# Nanobody substitutions against Moritella YfcL

The target is the YfcL protein from Moritella, possibly a single domain of it. Its site is a mostly helical surface where aromatic and aliphatic side chains lie among polar and charged ones. All structures and binding effects described here are computed, and none is measured.

Target sequence: MSKATYQSKLMEKLDGFVEQGTSDQLFAAEYLHSHVIFATAKCENIGKIYPHDIKFQVVHSLRDALVANELTPRKQELVLSMWDAINNH

Starting nanobody (VHH): EVQLVESGGGLVQPGRSLTLSCAASGFEFFFFIQGWYRQAPGKQRELVAAILTGSDTYADSVKGRFTISRDNAKNSIYLQMNSLRPEDTALYYCARNASLKQEEGAKYWGQGTQVTVSS

Computed backbone of the complex, before any changes:
């Protein structure tokens, strides 16, 4: 699976939550959207083109947000649950 | 109602430094990509630097000279510009929900602050 195909698949799933989700799901989807965009750009800058590179970069970015206490526990659960859903299904 | 207000631009000589600031109100900025873009006369707007938690990225033309940073408590981002060159002359914009691609914009923009580097 190419980098572009993996990113496009993730964005398509996130767009579904933006269109038909609760306000909590909308926040989580927009939050993840930023992290996927940034991770993809970072991977492109260093020539990493495989889906696992992007996935690792997203997970790293989300971990940094957790360590920084960026999200309340409730928002953290929403974001991590959505990440798991879009990445495994 | 998101408002982004840039400041810190001016006229400086080549080789000097400036610090740009962007204060935001009405929204917590740090959840999403924040960045600086610039537009020189007759040219397309280009990404200069962007930041998200734990990570930043820069245009090749400014790497090693410019540093983006943020202060979440003040809901602000900054651009430290060192070793300024005449080609850095541009209108500098603060942005939220940046796409990180030159041809794609951001959801929110400031009014811009002019940086002019000239002898």
């Amino acid at each position: 699976m190419s980098k572009a195909t993996y990113q496009s698949k993730l964005m398509e799933k996130l767009d579904g939550f933006v269109e038909q989700g609760t306000s909590d799901q909308l926040f989580a989807a927009e939050y993840l959207h930023s992290h996927v965009i940034f991770a993809t750009a970072k991977c492109e800058n260093i020539g990493k083109i495989y889906p696992h590179d992007i996935k690792f970069q997203v997970v790293h970015s989300l971990r940094d947000a957790l360590v920084a206490n960026e999200l309340t526990p409730r928002k953290q659960e929403l974001v991590l649950s959505m990440w798991d859903a879009i990445n495994n299904h | 109602e998101v408002q982004l207000v840039e400041s810190g631009g001016g006229l400086v000589q080549p080789g000097r430094s400036l610090t740009l600031s962007c204060a935001a109100s009405g929204f917590e900025f740090f959840f999403f990509i924040q960045g600086w873009y610039r537009q020189a006369p007759g040219k397309q707007r280009e990404l200069v630097a962007a930041i998200l938690t734990g990570s930043d990225t820069y245009a090749d033309s400014v790497k090693g000279r410019f540093t983006i940073s943020r202060d979440n408590a003040k809901n602000s981002i900054y651009l430290q510009m060192n070793s300024l060159r005449p080609e850095d002359t541009a209108l500098y914009y603060c942005a939220r929900n940046a796409s990180l691609k030159q041809e794609e914009g951001a959801k929110y923009w400031g009014q811009g602050t002019q940086v002019t580097v000239s002898s």

Numbering runs sequentially along each chain, without an antibody scheme. Residues belong to the binder unless marked as the target's. In the starting model, CDR1 lays phenylalanines against target F27, Y31 and E70, while all three CDRs meet around target F38.

## S55R/N97D/S99G

In CDR2, S55 rests on target F38 and hydrogen-bonds to target K42. In CDR3, N97 makes no lasting contact and S99 grazes target I37. The variant is predicted to be strongly deleterious and has no reliable pose. Arginine may be repelled by target K42, though the CDR3 changes could also contribute.

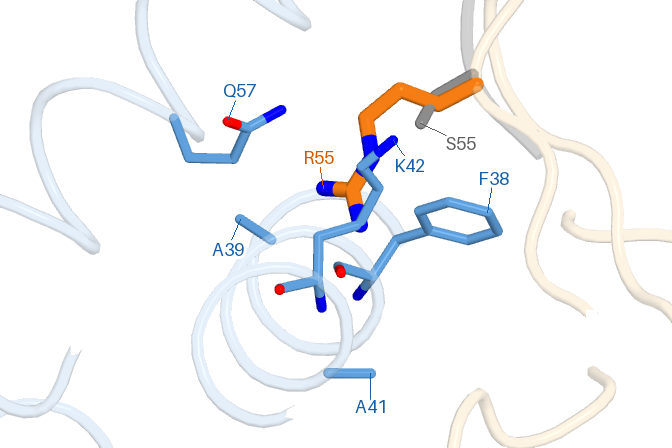
S55R overlaid on the earlier pose near target F38, K42 and Q57, with the old side chain gray, the new one orange and target residues blue. Only one of the repeated predictions is pictured each time, with dashes for its possible hydrogen bonds; the text counts only contacts that most of the models share.

## F30H/L52H

F30 in CDR1 lies against target E70, and L52 in CDR2 against target H35 and F38. Two histidines here are predicted to be highly deleterious. The nanobody cannot be placed with confidence, perhaps because polar rings replace hydrophobic packing.

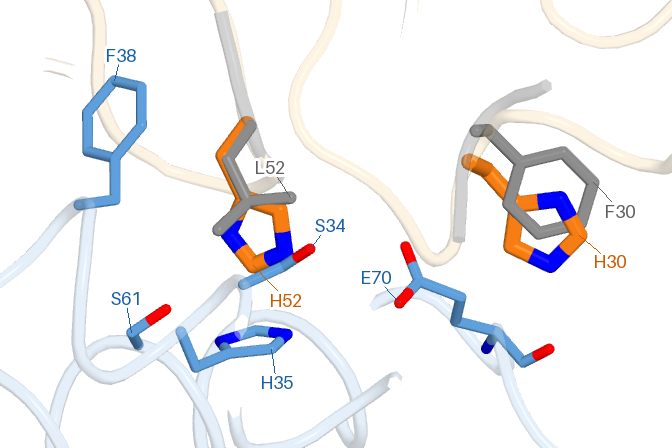
L52H and F30H overlaid on the earlier pose, with target H35, F38 and E70.

## I33L/D56R

I33 in CDR1 sits among target S34, I37 and F38, while D56 in CDR2 only brushes target F38. The pair is predicted to be deleterious. Its pose is uncertain, so altered branching and reversed charge both remain possible causes.

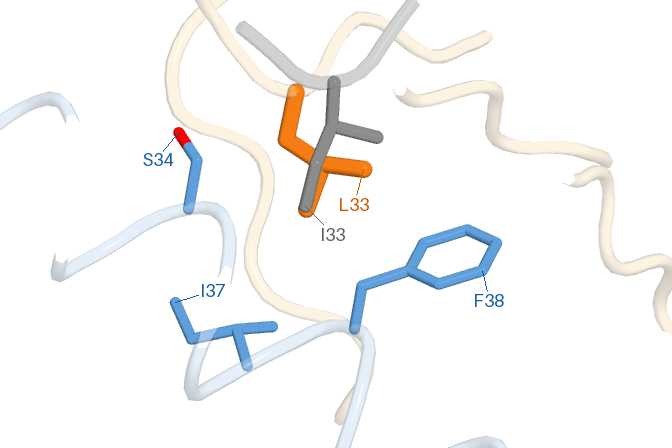
I33L beside target S34, I37 and F38.

## F31L/A50N/G54A

F31 in CDR1 contacts target F27, Y31, E70 and L71. In CDR2, A50 and G54 skim target F38 and D64, respectively. The predicted effect is deleterious, with no dependable pose. Losing an aromatic ring beside two target aromatics is one plausible cost.

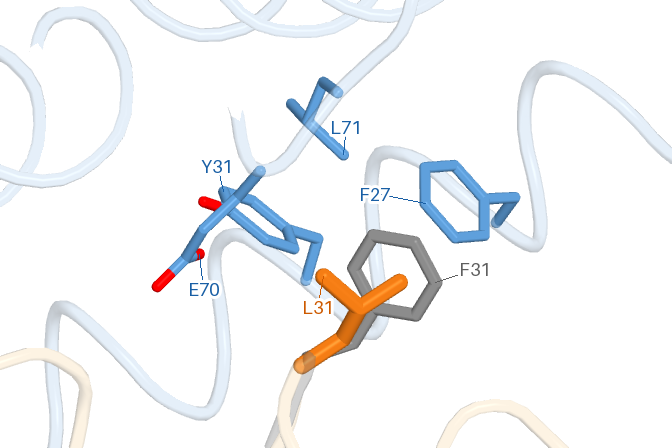
F31L among target F27, Y31, E70 and L71.

## D56T/L100I

D56 hardly reaches target F38, whereas L100 in CDR3 covers target I37, F38 and A41. This variant is also predicted to be deleterious, leaving the starting nanobody as the best design so far. No trustworthy contacts are available to explain the loss.

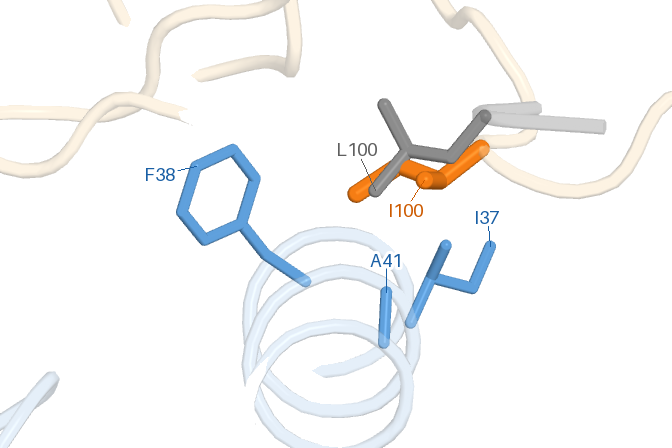
L100I beside target I37, F38 and A41.

## T57I/S99L

T57 in CDR2 touches target F38 and hydrogen-bonds to target N45, and S99 lies at the edge of target I37. The combination is predicted to be beneficial and becomes the best design so far. I57 gives up the hydrogen bond but spans target F38, A41 and K42, while L99 only grazes target H33 and I37. Broader nonpolar packing at 57 is a likely reason, although neither substitution is tested alone.

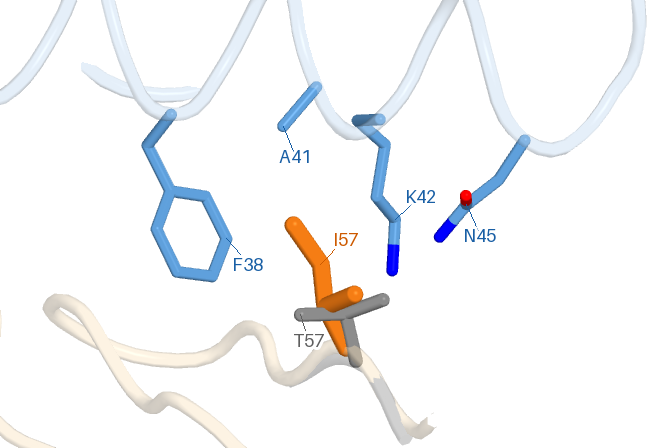
T57I with target F38, A41, K42 and N45.

## Q34M/S55E/K107F

Q34 in CDR1 has no stable contact, S55 hydrogen-bonds to target K42, and K107 in CDR3 brushes target E30. Together the substitutions are predicted to be beneficial, and all three are carried forward.

E55 meets target F38 and hydrogen-bonds to target H60, despite the like charge of target D64 nearby. M34 and F107 make no steady contact. The pose shifts: F30 gains target Y31 and L71, F31 trades target L71 for target E30, and framework R70 loses its salt bridge to target E70. Either the new hydrogen bond or the reseated CDR1 could underlie the gain.

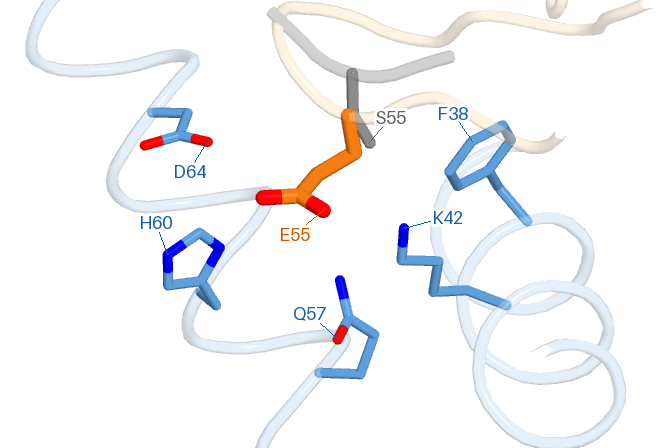
S55E with target F38, K42, H60 and D64.

## T53I/E55A

T53 in CDR2 lies against target D64 and A65 and hydrogen-bonds to target E70, while E55 bonds to target H60. Replacing both is predicted to be strongly deleterious. No reliable pose emerges, possibly because neither new side chain can form those hydrogen bonds.

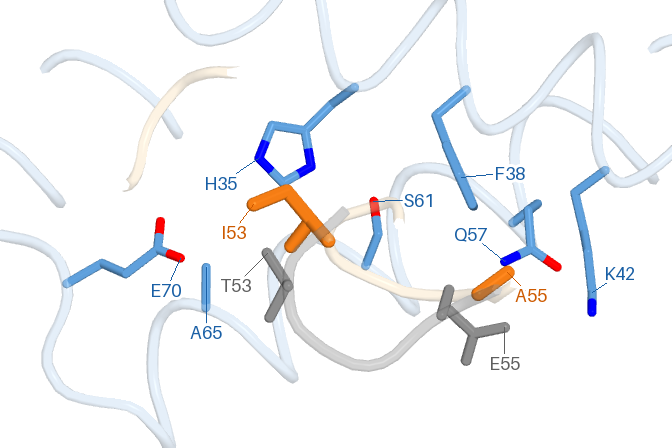
T53I and E55A overlaid on the earlier pose, with target F38, K42, A65 and E70.

## I33V/I51W

I33 contacts target S34, I37 and F38, and I51 in CDR2 just reaches target F38. The prediction is strongly deleterious. V33 loses target I37, W51 remains marginal, and D56 gains a salt bridge to target K42. Thinner packing at 33, or difficulty accommodating tryptophan within the nanobody, may outweigh that bridge.

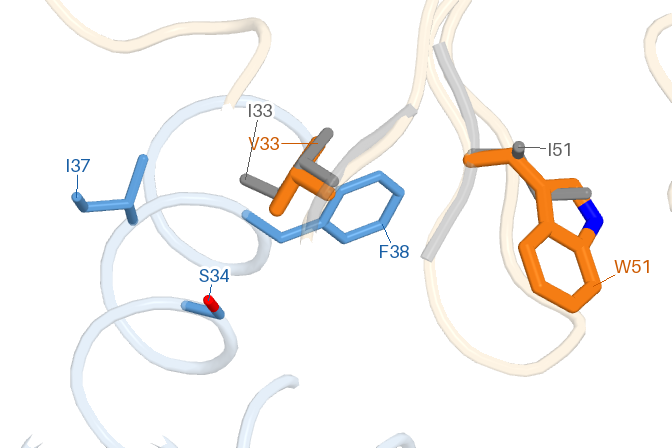
I33V and I51W near target S34, I37 and F38.

## F31L/I33A

F31 now rests against target F27, E30 and Y31, and I33 against target S34, I37 and F38. Shrinking both is predicted to be deleterious. L31 loses target E30, A33 keeps only target F38, and T53 slips off target D64 and A65. The smaller side chains probably fill the site less completely.

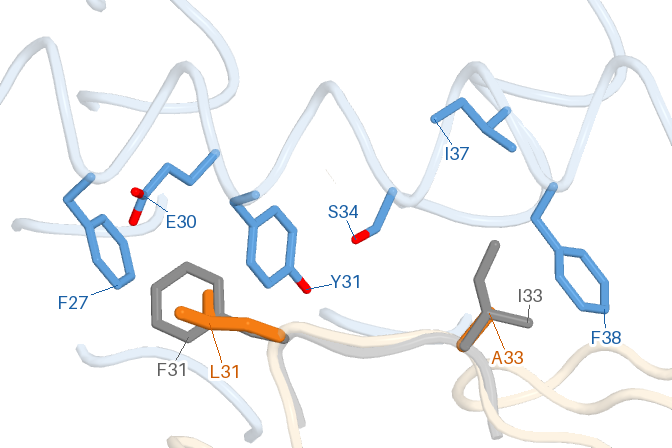
F31L and I33A with target F27, E30, Y31, I37 and F38.

## F31L/I33L/L99A

F31 and I33 cover the stretch from target F27 to F38, and L99 in the current pose lies on target F38 and A41. The variant is predicted to be deleterious. L33 keeps the old partners, but A99 merely skims target I37, and a shifted pose takes F30 off target Y31 and L71. Lost packing in both loops may be responsible.

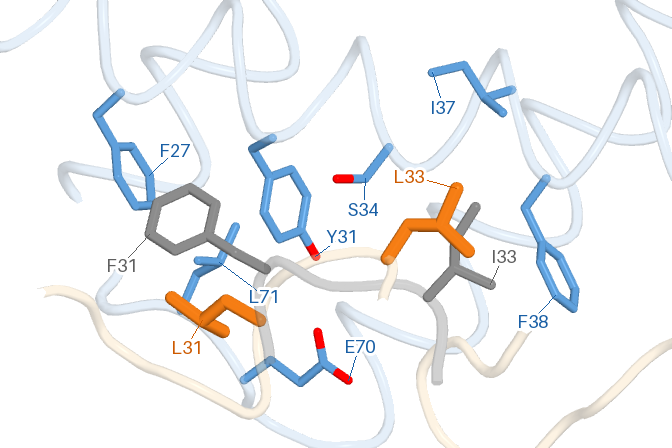
F31L and I33L with target F27, Y31, S34, F38 and L71.

## L52Y/E55L

L52 nestles against target S34, H35 and F38, while E55 contacts target F38 and H60. These substitutions are predicted to be severely deleterious and leave the pose unresolved. Tyrosine may be too large for the space, and leucine cannot keep the hydrogen bond to target H60.

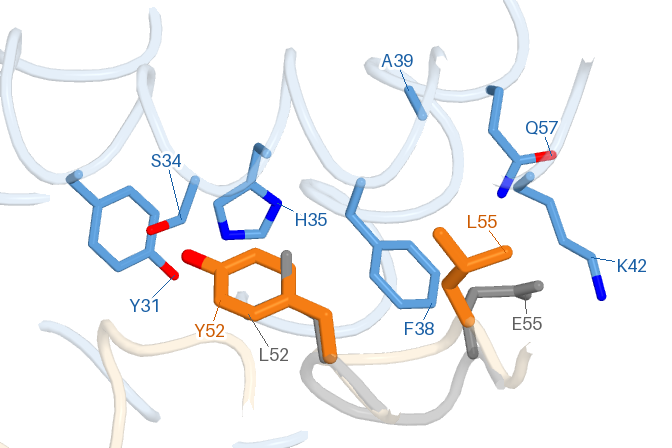
E55L and L52Y overlaid on the earlier pose, with target S34, H35, F38 and K42.

## F31E/E55L

F31 touches target F27, E30 and Y31, and E55 hydrogen-bonds to target H60. A strongly deleterious effect is predicted. E31 retains only target F27 and a backbone hydrogen bond to target S34, while L55 lies on target F38 and S61. Placing a carboxylate near target E30 is probably costly, as may be losing the hydrogen bond at 55.

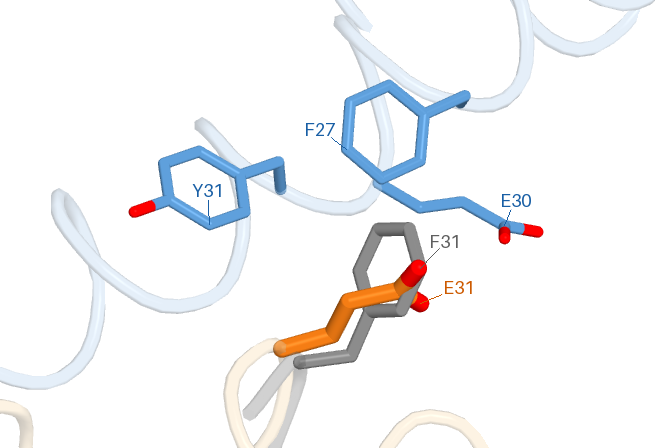
F31E beside target F27, E30 and Y31.

## I57L/N97G

I57 spans target F38, A41, K42 and N45, whereas N97 has no steady partner on the target. The pair is predicted to be beneficial and joins the best design so far. L57 keeps the same partners, G97 gains none, and L100 loses target I37. The contacts do not explain the improvement.

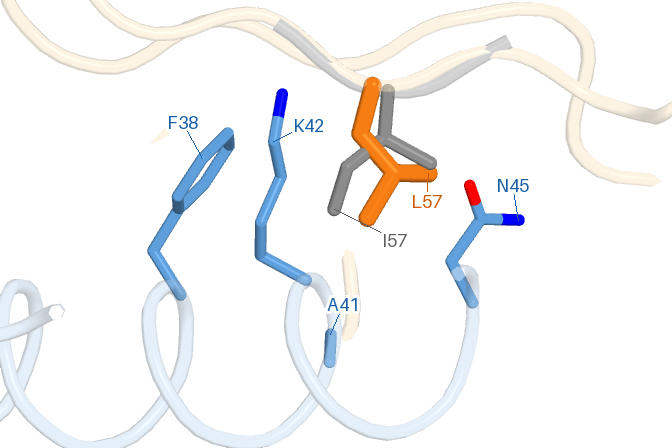
I57L with target F38, A41, K42 and N45.

## F30M/L52Q

F30 sits among target F27, Y31, E70 and L71, and L52 against target S34, H35 and F38. This variant is predicted to be highly deleterious, with no convincing pose. Flexible methionine may substitute poorly for a flat ring, and glutamine brings a polar amide where leucine packs.

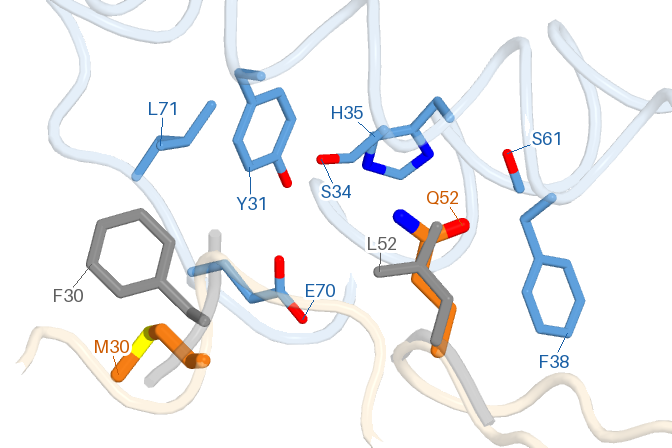
L52Q and F30M with target Y31, H35, F38, E70 and L71.

## F31Y/F32T/L52Q

F31 contacts target F27, E30 and Y31, its CDR1 neighbour F32 grazes target S34, and L52 meets target S34, H35 and F38. The three changes are predicted to be strongly deleterious, and placement is again uncertain. L52Q is shared with the previous variant, which makes it a suspect without isolating it.

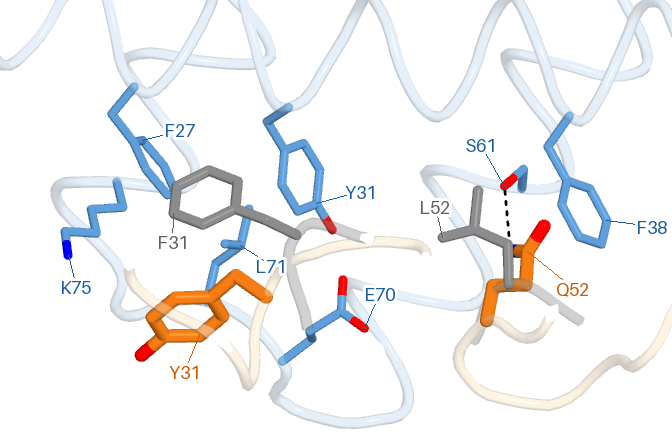
F31Y and L52Q with target F27, Y31, F38 and E70.

## F30K/Y58T

F30 covers target F27, Y31, E70 and L71, while the backbone of Y58 in CDR2 hydrogen-bonds to target N45. The predicted outcome is severely deleterious. K30 and T58 only brush target E70 and N45, respectively. The pose moves, costing F31 its backbone bond to target S34 and I33 its contact with target I37. This suggests that the ring at 30 helps seat CDR1.

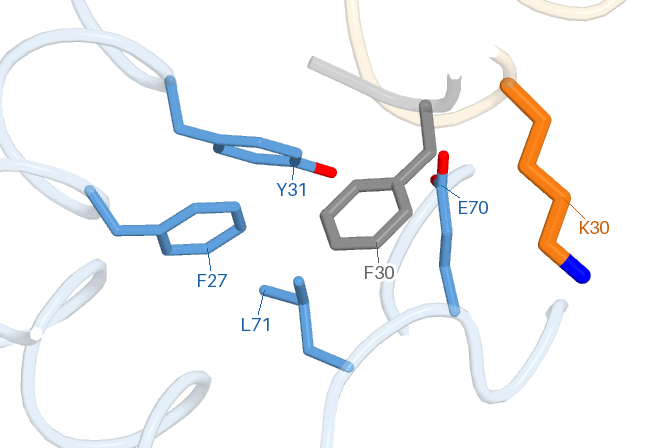
F30K near target F27, Y31, E70 and L71.

## I33W/L99W

I33 rests on target S34, I37 and F38, and L99 on target F38 and A41. Tryptophan at both positions is predicted to be strongly deleterious. No reliable pose results, plausibly because two bulky rings crowd the same helix face.

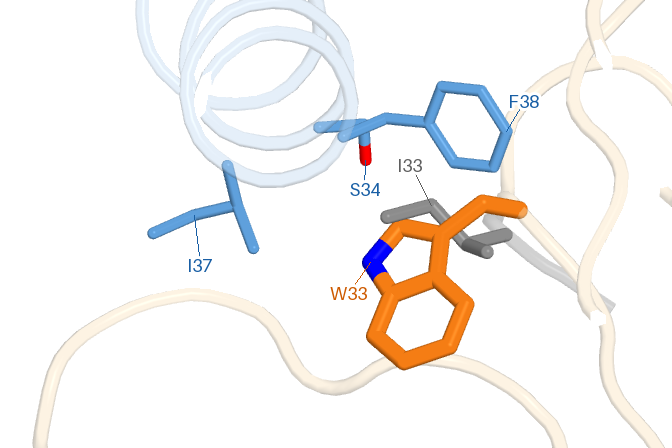
I33W beside target S34, I37 and F38.

## Q34M/S55E/T57L/N97G/S99L/K107F

The best design overall carries these six substitutions. Its predicted binding is far better than that of the starting nanobody, and its interface is modelled with moderate confidence.

Final sequence: EVQLVESGGGLVQPGRSLTLSCAASGFEFFFFIMGWYRQAPGKQRELVAAILTGEDLYADSVKGRFTISRDNAKNSIYLQMNSLRPEDTALYYCARGALLKQEEGAFYWGQGTQVTVSS

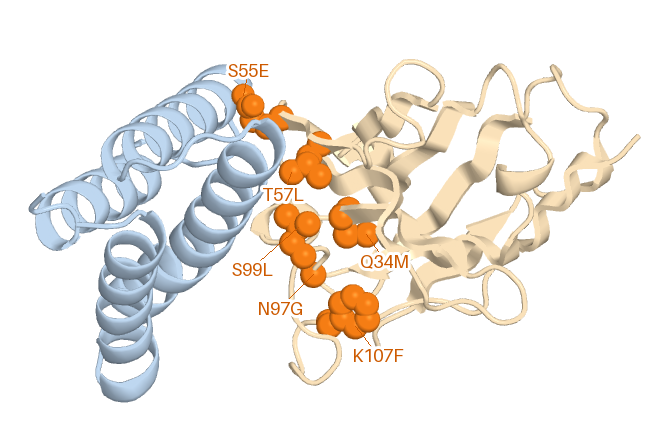
The final complex, with the target pale blue, the binder pale orange and the substituted side chains as orange spheres.

## What the predictions favor

The predictions favor phenylalanines at binder positions 30 and 31, against target F27 and Y31. Around target F38 they favor medium-sized aliphatic side chains: I33, L52, L57 and L99, with the last two reaching target A41.

Hydrogen bonds border this hydrophobic centre. T53 pairs with target E70, and E55 with target Q57 and H60. The backbones of F31, D56 and Y58 engage target S34, K42 and N45, respectively, and framework K63 also bonds to target N45.

Variants fare worse when they put charged or polar groups at 30, 31 or 52, shrink, enlarge or rebranch I33, or make 53 and 55 nonpolar. A new salt bridge to target K42 appears in several deleterious variants and seems a poor trade for packing. Because every variant combines substitutions, these preferences for individual positions remain inferences.